Reading side-chain swaps in an endolysin minibinder

A phenylalanine on a helix of the target endolysin sits amid the site this minibinder covers, with proline- and glycine-rich stretches and several charged residues around it. The structures and outcomes here are all computed predictions, with no binding measurements behind them.

Target sequence: MTITVTAWQPLAEGLIRQFEGCKLKAYLCPAGVPTLGWGATGPDIHLGMNWTQDQADARLLADLQCFGDQVAALVKAASTTAHQFAALTSFHYNTGELGHSTLLRMHLAGDYAGAKAEFQKWNKARVNGELVPLGGLTKRRAAEAALYGKADV

Starting binder: DELSDEEKDKILRKLYKKQIKKAKKYVKRAIKYRDSSPEKVEKNLEKIAEKLIEAFKLVKKTPASNAPRARYYVEAQVKYLQRKIEENGLVPSQ

The two are predicted to dock like this:
Amino acid sequence: MTITVTAWQPLAEGLIRQFEGCKLKAYLCPAGVPTLGWGATGPDIHLGMNWTQDQADARLLADLQCFGDQVAALVKAASTTAHQFAALTSFHYNTGELGHSTLLRMHLAGDYAGAKAEFQKWNKARVNGELVPLGGLTKRRAAEAALYGKADV
Amino acid sequence: DELSDEEKDKILRKLYKKQIKKAKKYVKRAIKYRDSSPEKVEKNLEKIAEKLIEAFKLVKKTPASNAPRARYYVEAQVKYLQRKIEENGLVPSQ
């Protein structure tokens, strides 16, 4: 199922810019991988690199198309609005786990209310051996869930 | 004639997926040592990074027609592993 890029991509971009940091000097992510811009990685990114803001923004647009293609393959023929698609893409961009989530299974079954409720479960990190909610993830998941449930206007 | 682009892609895909699988094993090991050995956690974190970088080297060898799929797969796996490292408190920095 193909959804037009112009309908969903600005919505996903807005969420990513709101919740992802943009760094113009390459750094190592927690997995030890050179990272730059809006969280981009790839064989072309090395420590010591610098981007302009325009370069970081261009890479974000390219990466969103690519993550969107992954989401499109995962949602298959399920009816998916542009708002839902953008929310799913933002979630996948952040977690990389859409394909293994209960969220996706509910979406594929047409249980959109159930899928919306699943976003909030992806808000935890382990602190001193316990899984606890993080405020930043909680806010991001809430924004993604709100977008997912938004009616066409 | 050498291997077609599709044949090269299939081989390379198996190889970079294997590197990702190894990186996932090292995450599990780091979690195992989280509360007992900061040195072993750090050693396993170094192995994770090594395998992810090797995965990107294999992506770079992927034929141009298949390179976007390869890059996006590995990028998504990096985000997944980054989240698992953060979620499990494996990051040594404050």

That phenylalanine is F67. The binder's third helix lays A76 and K79 against it and stretches from target D63 to R126, while the second helix rests on target G32, V33 and P43. Each mutant is made from the running best, initially the starting binder, and compared with it.

1. The I53N, Y80S mutant has higher predicted affinity than the start. On helix 2, binder N53 hydrogen-bonds to the backbone of target G32, which isoleucine only grazed. On helix 3, binder Y80 merely leaned on target E97, whereas serine hydrogen-bonds to it, nestles against G96 and gains a backbone hydrogen bond with T95. The smaller residue may let the helix settle closer, though either swap could be responsible. Both carry forward.

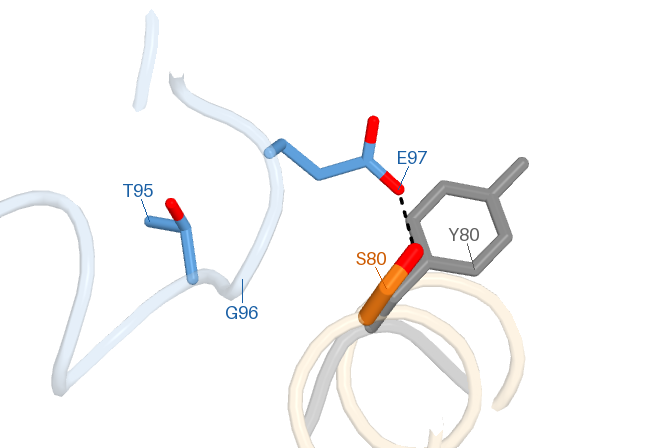
Y80S beside target T95, G96 and E97, with the old side chain gray, the new one orange and target residues blue. Throughout, dashed lines are the polar contacts of just the one model drawn; the text follows the consensus of the predictions, so the two can differ.

2. For this binder, E75Q with A76I is predicted to help binding. Binder E75 paired with target R59 but sat near the like-charged D63; glutamine gives up the salt bridge, hydrogen-bonds to D63 and touches F67. Binder I76 packs against target F67, Q70, H92 and G96, which alanine scarcely reached. Relieved repulsion and fuller packing probably outweigh the backbone hydrogen bonds lost at target Q70 and T95. Both swaps join the running best.

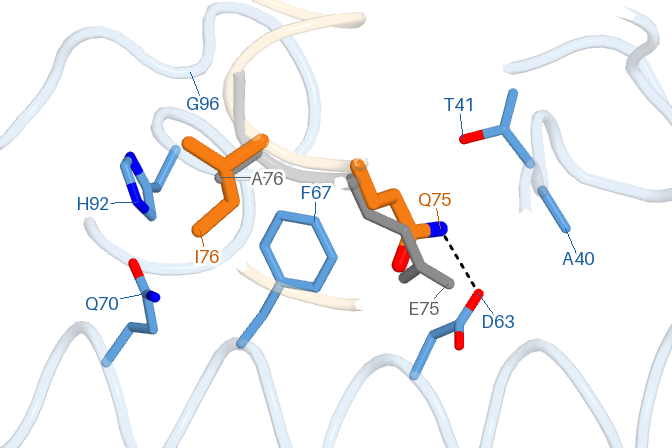
E75Q and A76I among target T41, D63, F67, Q70, H92 and G96.

3. With Q75V and K79F in place, the binder is expected to bind far worse. No reliable pose emerges, so only the old contacts can guide us. Neither hydrophobic replacement can supply the side-chain hydrogen bonds that binder Q75 made to target D63 and binder K79 to the target's G39 backbone, which may explain the drop.

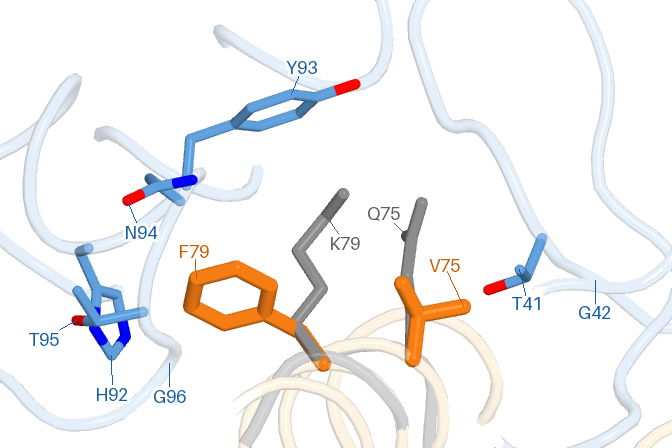
K79F and Q75V laid onto the earlier pose, near target T41, G42 and Y93.

4. Provided A49L and I85Y are both present, the binder's modelled hold loosens sharply. Binder position 49 still meets target G32, and position 85 still meets P30 and A31. Nearby, however, binder N53 loses its hydrogen bond and binder E86 leaves target P30. Larger side chains may push this edge of the site away, despite new contacts elsewhere.

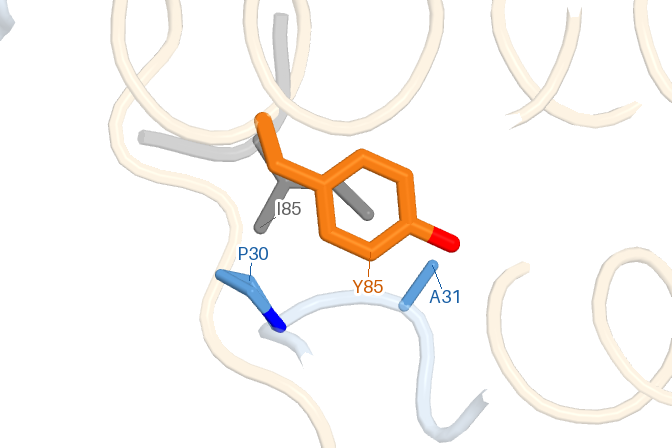
I85Y against target P30 and A31.

5. Relative to the running best, V59M with R83S weakens the predicted association. On helix 2, methionine touches target P43 just as valine did. Binder R83 lay against target T95 and W122 and formed a salt bridge with E97, while serine offers only a hydrogen bond to the T95 backbone. The lost packing is a plausible cost, though V59M may contribute.

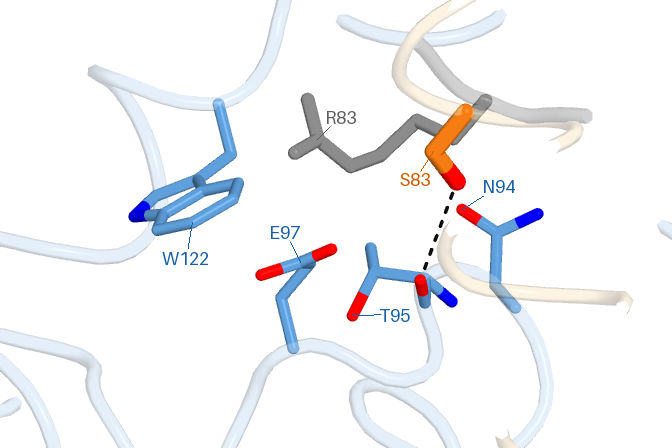
R83S with target N94, T95, E97 and W122.

6. The A49F, K79R mutant has lower predicted affinity than the running best. Binder R79 keeps the hydrogen bond to target G39, adds one to the Y93 backbone and forms a salt bridge with E20, but leaves F67. Binder F49 spreads from target G32 onto A31. The extra contacts apparently fail to repay either the lost packing or the added bulk.

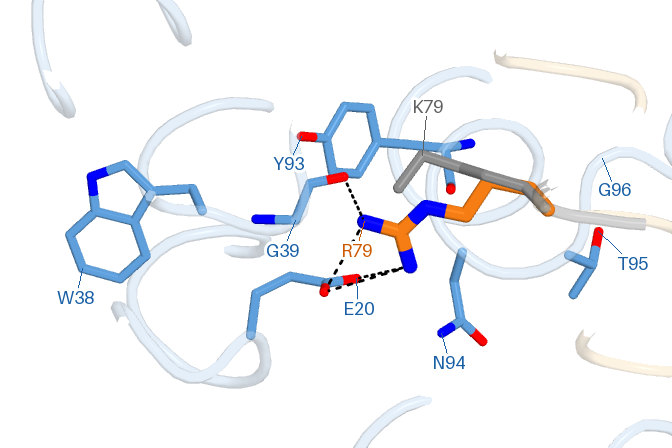
K79R near target E20, G39 and Y93.

7. For this binder, I48V with E86F is roughly neutral for computed binding. Binder position 48 only brushes target A31 either way. Binder F86 trades target P30 for A125 and L134, a reasonable setting for an aromatic ring, while binder R83 loses its salt bridge. Gains and losses may cancel, and neither swap is kept.

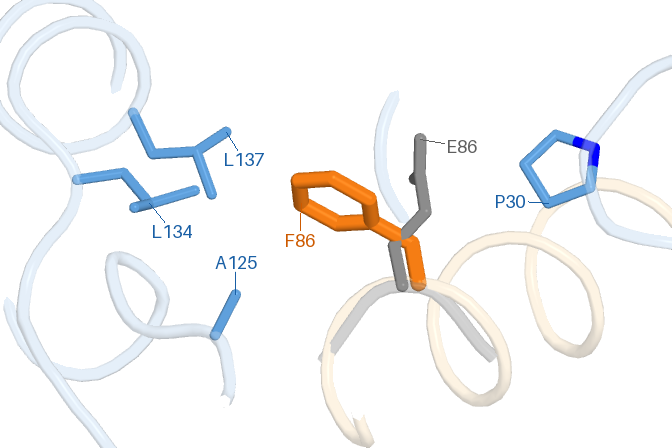
E86F with target P30, A125, L134 and L137.

8. With K79R and S80F in place, the binder is expected to bind worse. Arginine again reaches target E20 and leaves F67, this time also losing the G39 hydrogen bond. Binder F80 lies against target G96 and E97 but cannot replace serine's hydrogen bond to the carboxylate. Either change could account for the decline.

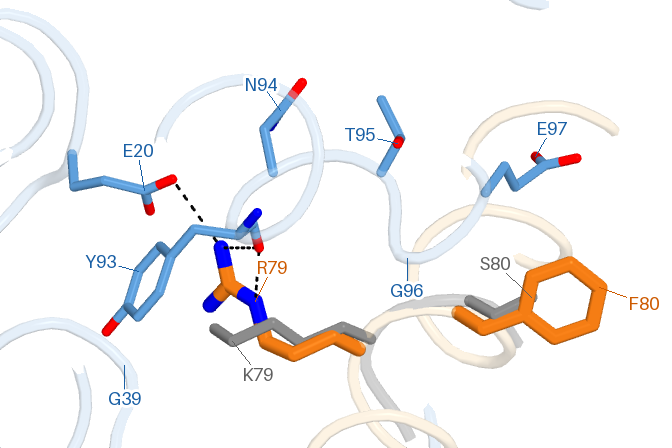
K79R and S80F among target E20, G39, Y93, G96 and E97.

9. Provided R71A and S80K are both present, the modelled hold loosens. Lysine beside target E97 sounds attractive, yet it only packs there, with no salt bridge to replace serine's hydrogen bond. Alanine at binder position 71 gives up the salt bridge to target D63 and most contact with G42 and P43. The two effects cannot be separated here.

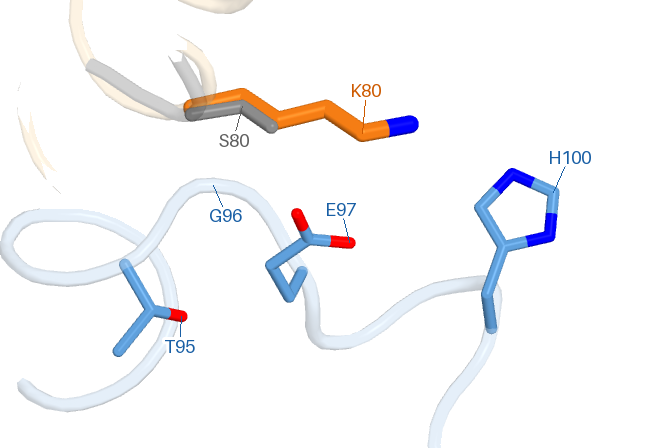
S80K beside target T95, G96, E97 and H100.

10. Relative to the running best, F56E with E87K leaves the predicted association about the same. Binder E56 retains target G42 and P43 but loses the ring's contacts with V33 and T41. Binder K87 adds packing against target L131 and keeps the main-chain hydrogen bond with R126, which needs no particular side chain. One swap may offset the other; neither carries forward.

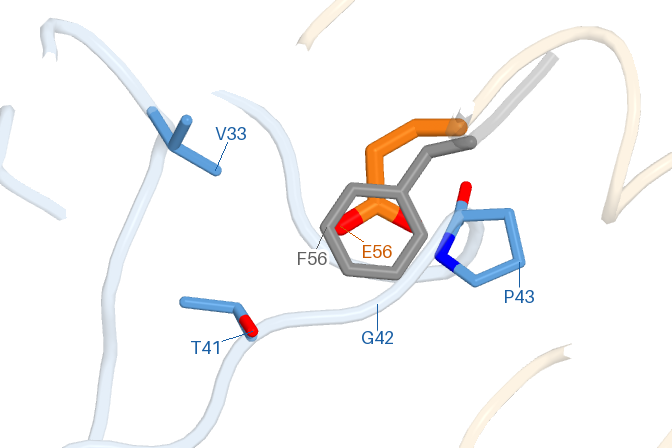
F56E with target V33, T41, G42 and P43.

11. The R71K, R83E mutant has far lower predicted affinity than the running best. Its placement on the target is too uncertain to read new contacts. Lysine preserves the charge near target D63, whereas R83E puts an acid where arginine paired with target E97. Repulsion there is the likelier cause, but that is an inference.

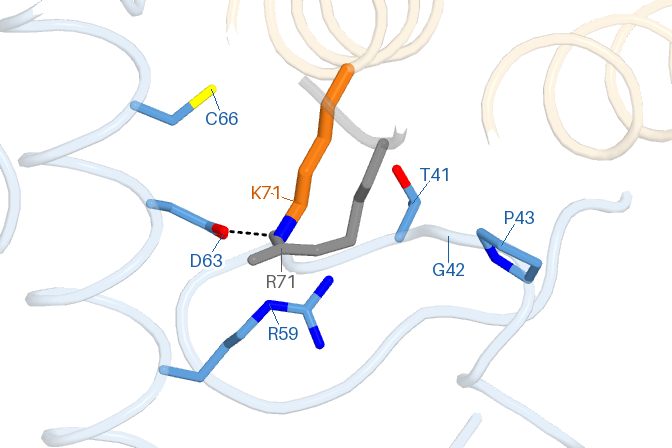
R71K near target G42, P43, R59 and D63.

12. For this binder, N53T with I76T makes little difference to computed binding. Binder T53 loses the hydrogen bond to target G32, suggesting that bond is dispensable. Binder T76, branched like isoleucine, keeps target F67, Q70 and G96, dropping H92 but adding a hydrogen bond to Q70. The running best stays.

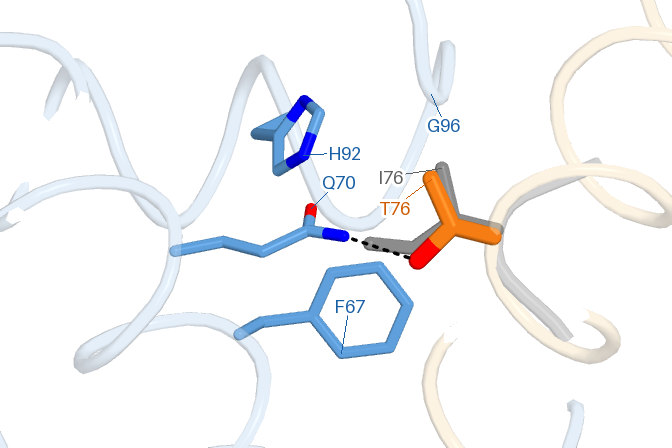
I76T among target F67, Q70, H92 and G96.

13. With L52F and I76E in place, the binder is expected to bind much worse. No dependable bound arrangement is found. Binder I76 sat against target F67 and its neighbours, where burying a carboxylate would probably be costly. A ring replacing binder L52 could also crowd target V33.

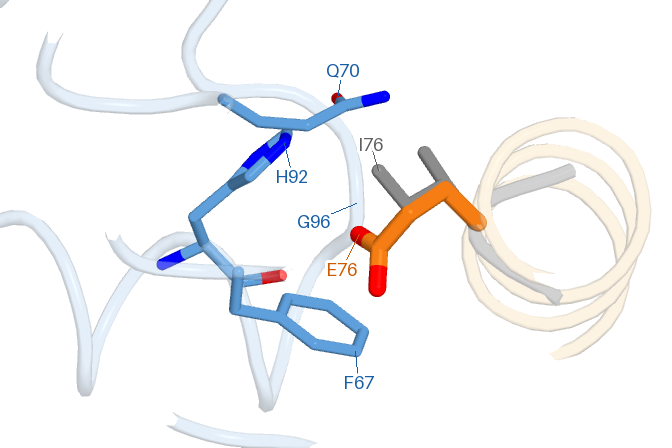
I76E laid onto the earlier pose, with target F67, Q70, H92 and G96.

14. Provided R34E and V59F are both present, the modelled hold slackens. On helix 1, binder R34 packed against target R126 despite their like charges; glutamate hardly reaches it and forms no salt bridge. Binder F59 only skims target P43, where valine packed, and binder R71 loses target G42 and P43. Lost packing may outweigh any relief from repulsion.

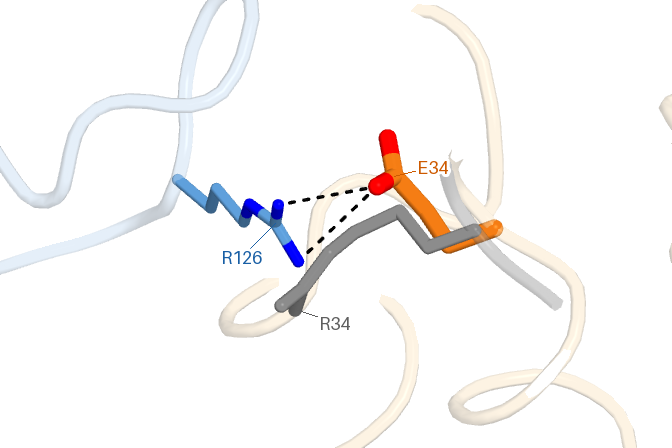
R34E beside target R126.

15. Relative to the running best, R71S with R83H strengthens the predicted association. Serine sacrifices the salt bridge to target D63 and most packing on G42 and P43, but removes a positive charge near R59. Histidine keeps target T95 and W122 without the E97 salt bridge. Meanwhile, binder Q75 shifts its hydrogen bond from target D63 to the T41 backbone, and binder Y72 regains its backbone hydrogen bond to target Q70. The helix may simply seat better, though neither swap can be credited alone. Both carry forward.

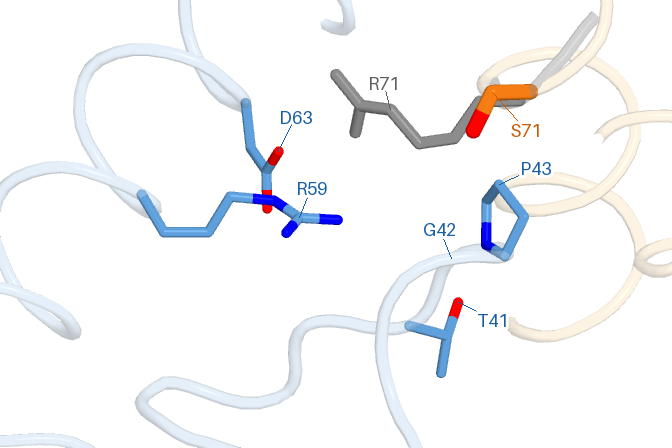
R71S with target T41, G42, P43, R59 and D63.

16. The N53D, E87N mutant has predicted affinity similar to the running best. Aspartate lacks asparagine's hydrogen-bond donor and loses steady contact with target G32. Binder N87 keeps the main-chain bond to target R126. Both positions look tolerant, and neither swap is kept.

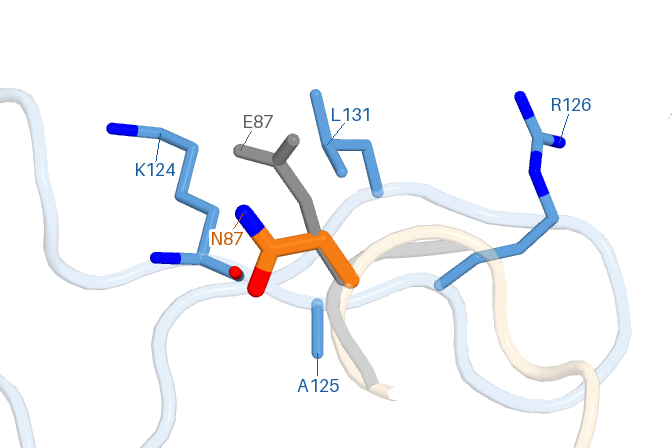
E87N near target K124, A125, R126 and L131.

The overall best is mutant 15, carrying I53N, R71S, E75Q, A76I, Y80S and R83H. It has a confidently modelled interface and is predicted to bind far better than the start.

Final binder: DELSDEEKDKILRKLYKKQIKKAKKYVKRAIKYRDSSPEKVEKNLEKIAEKLNEAFKLVKKTPASNAPRASYYVQIQVKSLQHKIEENGLVPSQ

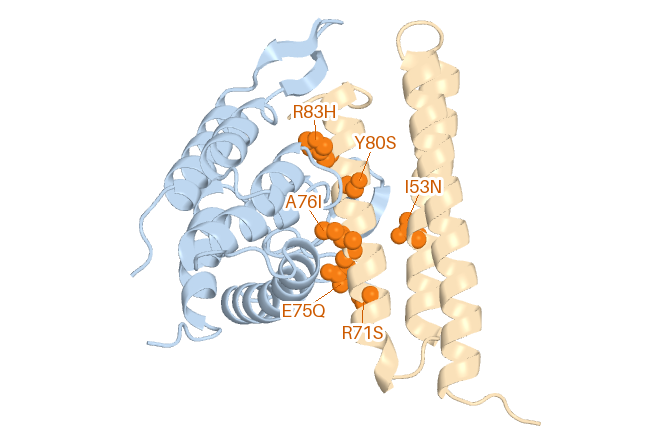
The whole final complex, with the target pale blue, the binder pale orange and side chains that differ from the start as orange spheres.

So what does this target want? The swaps came in pairs, so single-position preferences are inferred, but the predictions favor an interface carried by binder helix 3. They favor a neutral hydrogen-bonding residue such as glutamine at 75, an uncharged branched residue at 76 against target F67, and lysine at 79 reaching target G39, F67 and Y93. Binder position 80 does best with a small serine beside target G96 and E97. Histidine at 83, against target T95 and W122, does well alongside serine at 71.

On binder helix 2, the predictions favor keeping A49, L52 and V59, since every mutant enlarging one fares worse, as does the one enlarging I85 on helix 3. Binder positions 48, 53, 56, 86 and 87 tolerate the changes tried. The things to avoid are acids at binder 76 and 83, bulk at 80, and hydrophobic replacements at 75 and 79 together. Overall, the predictions favor close fit and well-placed hydrogen bonds over extra salt bridges.